Designing a minibinder against a PemK/MazF family toxin

The target was a type II toxin-antitoxin system PemK/MazF family toxin from Actinomycetota.

Target sequence: MRGELQWAEFVHDDGTVKRRPVLELSALELTAPFVVPATTTVRGLPSEVSLAGYGVRGVLNTLAAGPIRRDSLVEVIGFVDQPLLDEVCAALAWTTGCR

Starting binder: MRWKVEVADDDGNSLAVFEVPAEVVKDMSPDERIEFFAEEARKRGVEGIDDGDYYLLAKKVPN

Computed backbone of the complex, before any changes:
Amino acid sequence: MRGELQWAEFVHDDGTVKRRPVLELSALELTAPFVVPATTTVRGLPSEVSLAGYGVRGVLNTLAAGPIRRDSLVEVIGFVDQPLLDEVCAALAWTTGCR
Amino acid sequence: MRWKVEVADDDGNSLAVFEVPAEVVKDMSPDERIEFFAEEARKRGVEGIDDGDYYLLAKKVPN
Repeated sequence: MRGELQWAEFVHDDGTVKRRPVLELSALELTAPFVVPATTTVRGLPSEVSLAGYGVRGVLNTLAAGPIRRDSLVEVIGFVDQPLLDEVCAALAWTTGCR
Repeated sequence: MRWKVEVADDDGNSLAVFEVPAEVVKDMSPDERIEFFAEEARKRGVEGIDDGDYYLLAKKVPN
């Protein structure tokens, strides 16, 4: 659901599984929702949006935004509000050159 | 009100879950609260806090 922050599982080429928080941006209930993953590596770029206001260490990294299989979303963390979604959309516009 | 805090390693595995009374951090900014919770995790023996390869999730919950 748009605005939902969740743990997502990412399977690497060597078969290891890592979990990261992701934010769902897609407006529709899709089998491959569009998400923005969180990272603990903070670079201070306009492509990044802080999650500290939601009690989460790190930033959403719009450079890594993309579709993910819905069955990779394994645990709900919480929901963000519209001001954060607007920040993420602005950061994504910067990342894609659409501003 | 209290903060329920979970710390996870960079693979997403839970390392600790603990609570902090909201009064303890009431005058802190969001970034300051996260640093306080990370230090609490260090005091509790969570490894890897100094390396920065961990997730920390804090949610304010009713008593």

All structures and effects below were predicted by computer rather than measured, so real binding may differ.

The first step was I34→R, in the binder's helix, where isoleucine lay against target A52, V56 and R57. It was expected to hurt badly. The binder no longer had a reliable placement, probably because a positive charge had landed on a nonpolar patch beside the target's own arginine.

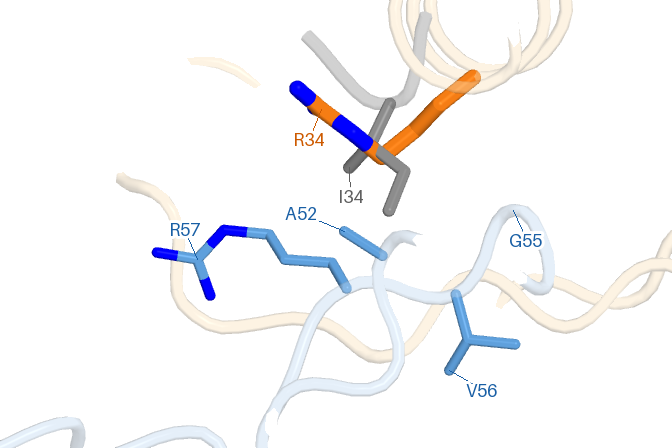
I34→R near target A52, G55, V56 and R57, with the old side chain gray, the new one orange and target residues blue. The close-ups each come from a single predicted structure, whose polar contacts are dashed; only those that persist from model to model count as bonds in the text.

D11→E lengthened a binder loop residue that touched target K18 and formed a backbone hydrogen bond with target R19. This was expected to help and became the running best. The glutamate made a salt bridge to K18, while binder D10 also paired with that lysine and took over the backbone bond. The extra reach seemingly let the neighboring acids engage together.

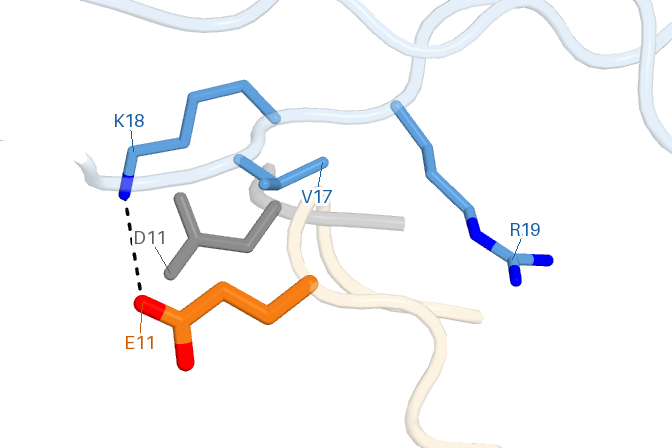
D11→E beside target V17, K18 and R19.

Next, D10→W replaced the aspartate now holding target K18 and R19. The change was expected to hurt greatly. Tryptophan kept the packing and the backbone bond, but neither it nor binder E11 formed a salt bridge with K18, suggesting that charge pairing mattered here.

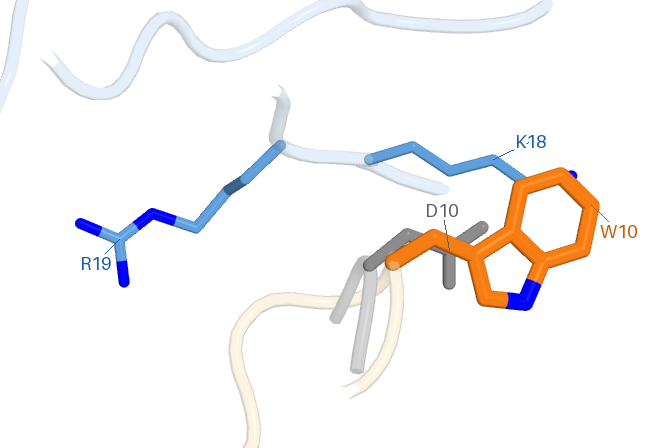
D10→W with target K18 and R19.

A38→L + L56→F enlarged a helix residue and a strand residue of the binder, both resting on target R57, with L56 also bonded to its backbone. Together they were expected to hurt severely. Leucine only grazed R57, phenylalanine touched it without the backbone bond, and binder E35 lost its salt bridge to it. Crowding was a plausible cause, though neither change was tested alone.

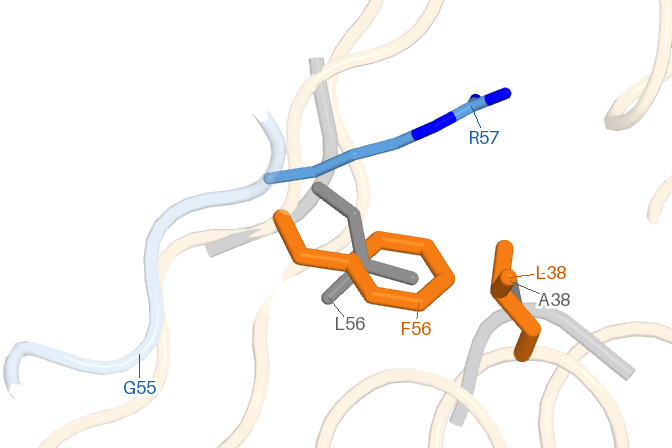
A38→L + L56→F near target G55 and R57.

Y55→V altered a binder strand residue whose ring sat against target W7, R20 and P21. It was expected to hurt a great deal. Valine still met W7 and P21 but missed R20, and was probably too small to cover this surface.

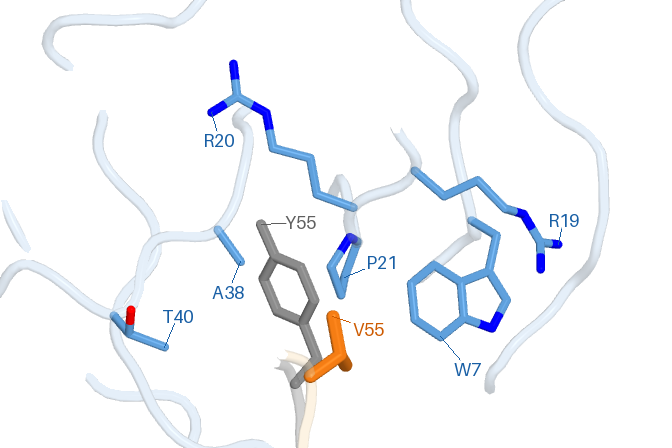
Y55→V among target W7, R19, R20, P21, A38 and T40.

In the binder's helix, E35→D shortened an acid paired with target R57. That was expected to hurt. Aspartate found no lasting contact, presumably because it carried the same charge without enough reach.

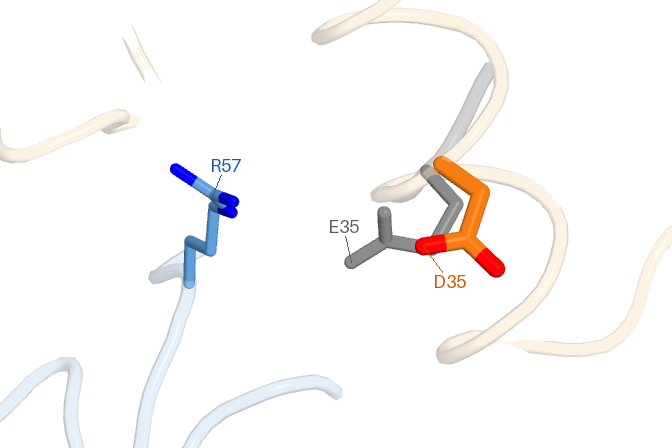
E35→D and target R57.

A38→D put an acid where the binder's alanine leaned on target R57. This step was expected to hurt as well. The aspartate formed a salt bridge to R57, but binder E35 and D50 lost theirs, and the backbone of binder I49 lost its hydrogen bond to the arginine. The new partner apparently displaced the existing ones.

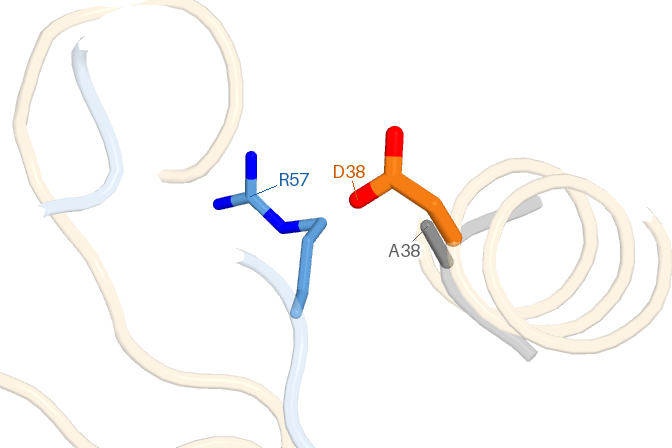
A38→D next to target R57.

E35→D + R42→G shortened the helix acid paired with target R57 and removed a binder arginine lying near that same positive charge. The pair was expected to hurt. Neither new residue held a steady contact, so any relief from repulsion seemingly failed to offset the lost salt bridge or glycine's cost to a helix.

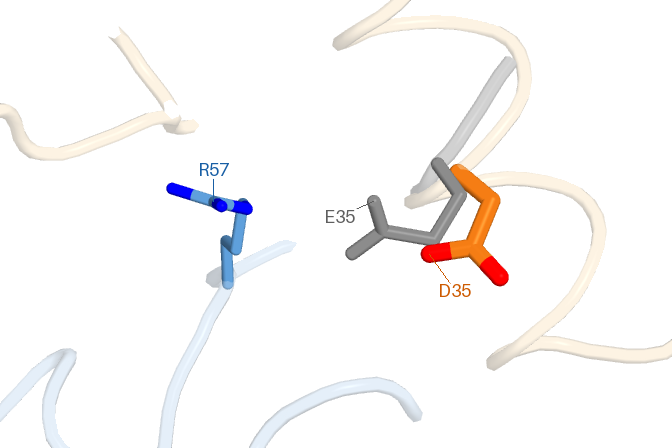
The E35→D part of this step, with target R57.

D31→H + D50→I changed a binder helix residue that brushed target S50 and A52, plus a loop residue salt-bridged to target R57. The combination was expected to help, and both changes joined the running best. Histidine only skimmed A52, as isoleucine did R57, while binder R42 no longer sat close to R57. Less repulsion may have contributed, but the contacts did not clearly explain the gain.

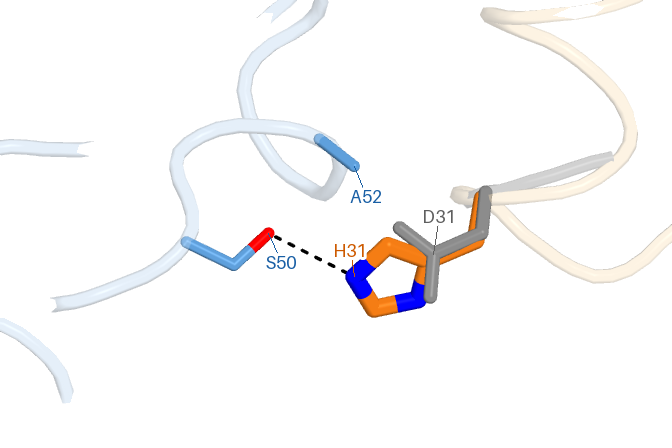
D31→H beside target S50 and A52.

H31→D + E35→D reverted the histidine at the edge of target A52 and shortened the glutamate bridging to target R57. These changes were expected to hurt. Binder D31 lightly touched target S50 and A52, and D35 had no stable partner. The lost salt bridge was a likely cause, given the earlier result for E35→D alone.

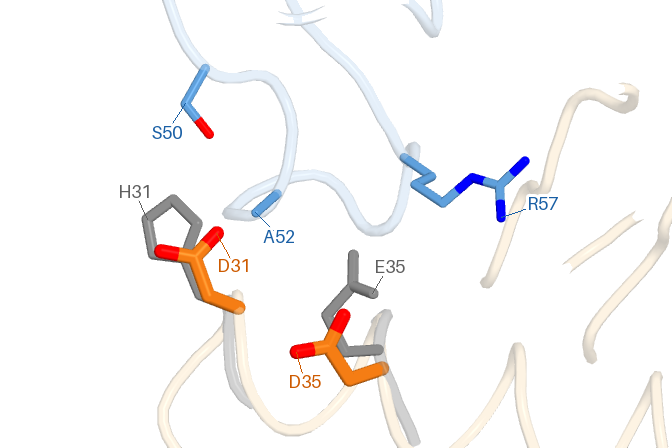
H31→D + E35→D with target S50, A52 and R57.

A58→V added bulk to a binder strand residue that nestled against target G55 and hydrogen-bonded to it, backbone to backbone. It was expected to hurt sharply. Valine kept the same contacts, so these offered no explanation, though a branched side chain may have fitted poorly so near the target's backbone.

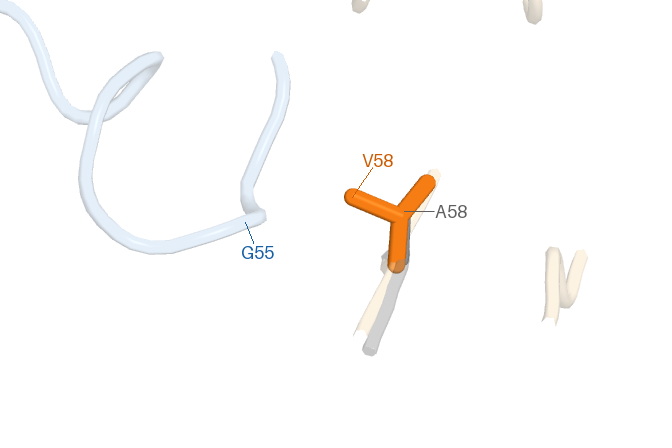
A58→V against target G55.

Y55→W enlarged the binder ring then lying on target W7, R20, P21 and T40. This change was expected to help and was carried forward. Tryptophan kept those neighbors, reached target A38 and T39, and hydrogen-bonded to the backbone of target R19. Its broader ring, which carries a hydrogen bond donor, probably suited this surface better.

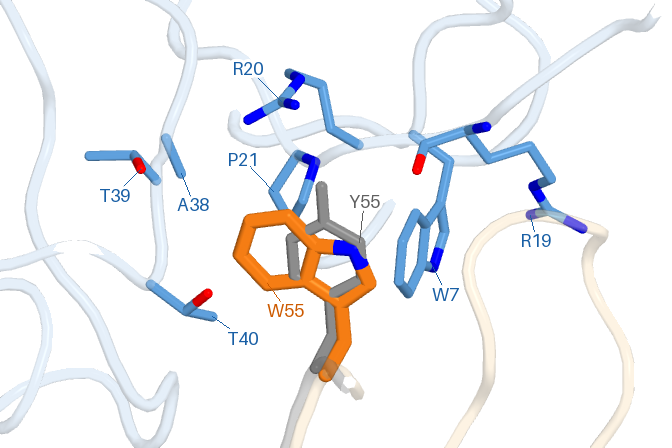
Y55→W amid target W7, R19, R20, P21, A38, T39 and T40.

E35→D + W55→F altered both the acid paired with target R57 and the tryptophan spread across the surface around target W7 and P21. The step was expected to hurt heavily. Aspartate lost the salt bridge, and phenylalanine gave up target A38, T39 and the R19 hydrogen bond. The losses at these separate sites probably added up.

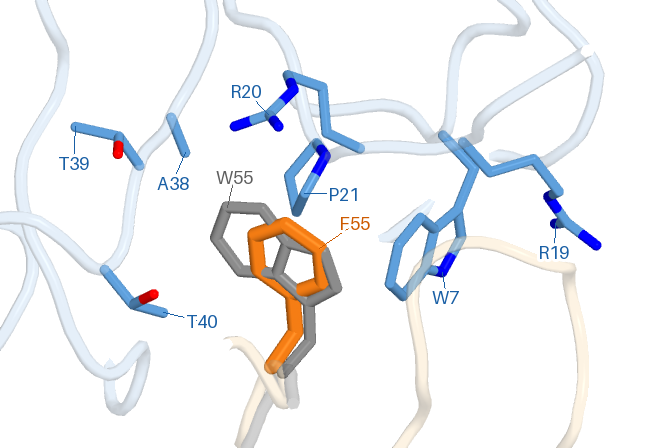
The W55→F part of this step, with target W7, R19, R20, P21, A38, T39 and T40.

E11→D + W55→F combined the same ring swap with a shorter acid in the binder's loop, where E11 by then only grazed target V17 and R19. This was expected to hurt badly. Phenylalanine again covered less surface. Binder D11 took the R19 backbone bond from binder D10, which stopped packing against target K18, and binder E35 lost its salt bridge. A shifted loop may have compounded the effect of the smaller ring.

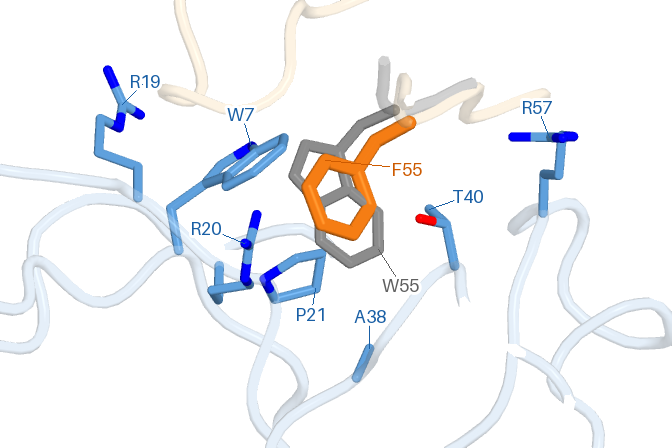
W55→F with target W7, R19, R20, P21, A38, T40 and R57.

I34→K replaced the helix isoleucine now seated on target G55, V56 and R57. Lysine was expected to hurt greatly. As with arginine, no dependable complex was predicted, suggesting that this patch needed a nonpolar partner.

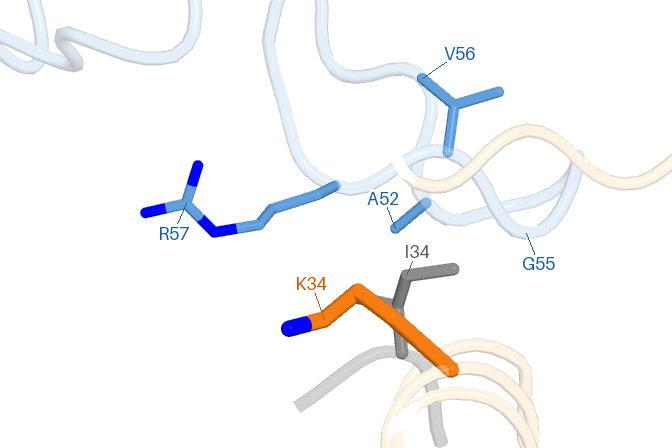
I34→K near target A52, G55, V56 and R57.

On the binder's strand, L57→K changed a leucine tucked against target W7, V56 and I77. It was expected to hurt severely. The binder could not be placed with confidence, probably because burying a charge among hydrophobic side chains is costly.

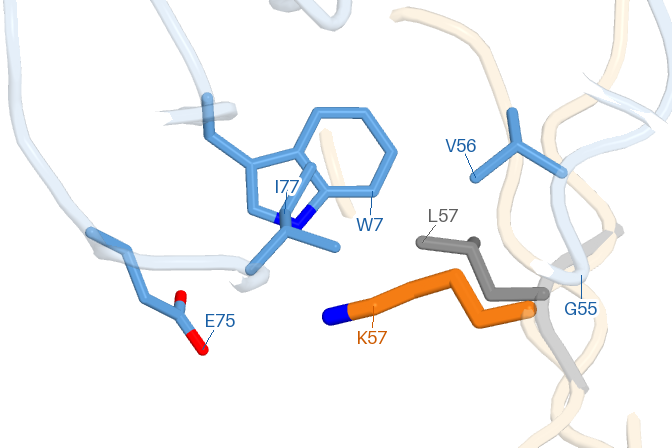
L57→K overlaid on the earlier design's pose, with target W7, G55, V56, E75 and I77.

W55→F alone replaced the ring spanning target W7, R20, P21 and A38 through T40 and bonding to target R19. By itself it was expected to hurt, though less than in either pairing. Phenylalanine retained W7, R20, P21 and T40, and the missing coverage and hydrogen bond likely accounted for the decline.

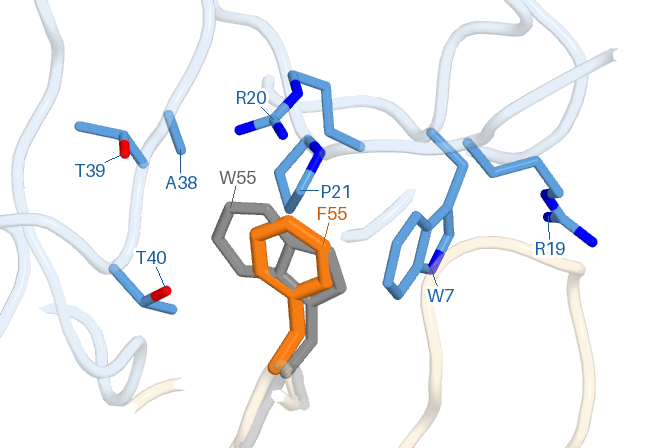
W55→F among target W7, R19, R20, P21, A38, T39 and T40.

A58→L put a longer side chain on the binder residue whose backbone paired with target G55. The change was expected to hurt a great deal. Leucine kept that bond and added packing on G55, so the contacts did not explain the result. As with valine, space may have been too tight.

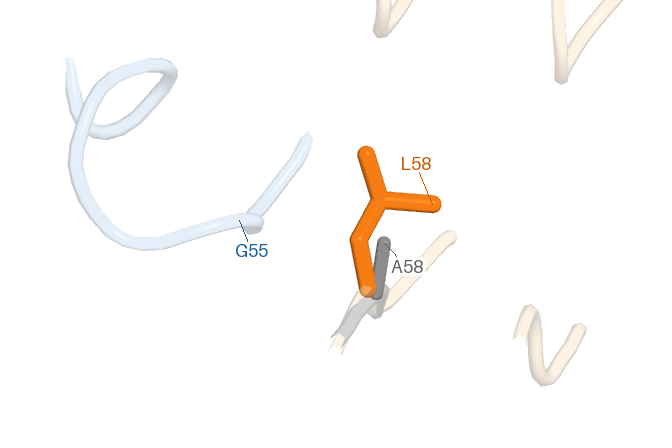
A58→L beside target G55.

A58→P placed proline at that same backbone link to target G55. This was expected to hurt badly, and no trustworthy binding position emerged. Proline lacks a backbone NH and distorts strands, so it probably broke the pairing.

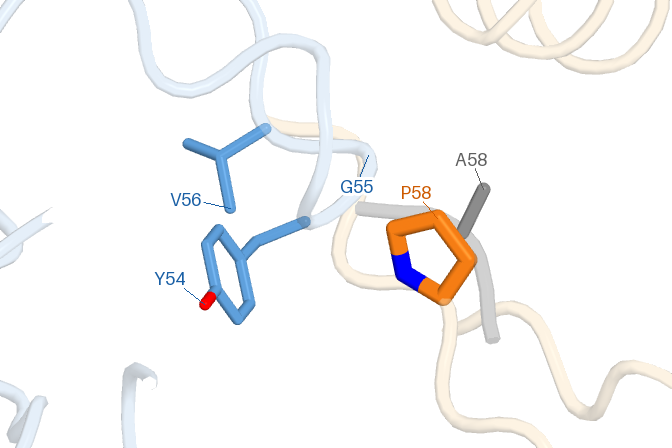
A58→P with target Y54, G55 and V56.

The overall best carried D11→E + D31→H + D50→I + Y55→W, which together were expected to help greatly relative to the start.

Final binder: MRWKVEVADDEGNSLAVFEVPAEVVKDMSPHERIEFFAEEARKRGVEGIIDGDYWLLAKKVPN

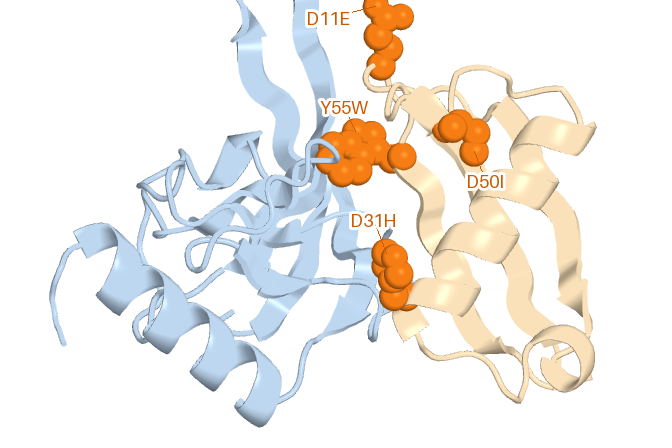
The final complex, with the target pale blue, the binder pale orange and side chains changed from the start as orange spheres.

The predictions favored a binder strand paired with the target's backbone, with binder L56 bonded to target R57 and binder A58 to target G55. Along that strand they preferred tryptophan at 55 for the broad surface around target W7 and P21, hydrophobic leucine at 57 and small alanine at 58. In the binder's helix they favored nonpolar isoleucine at 34, alanine at 38, and a glutamate at 35 long enough to reach target R57. In the loop they favored aspartate at 10 to pair with target K18, with glutamate beside it at 11. Binder H31 and I50 were beneficial as a pair, with little direct contact.

The changes to avoid, by these predictions, were positive charges at binder positions 34 or 57, bulk or proline at 58, smaller side chains at 55, a shorter acid at 35, tryptophan at 10 and enlarging 38 and 56 together. Even a new salt bridge, as at 38, was expected to hurt when it came at the expense of existing ones.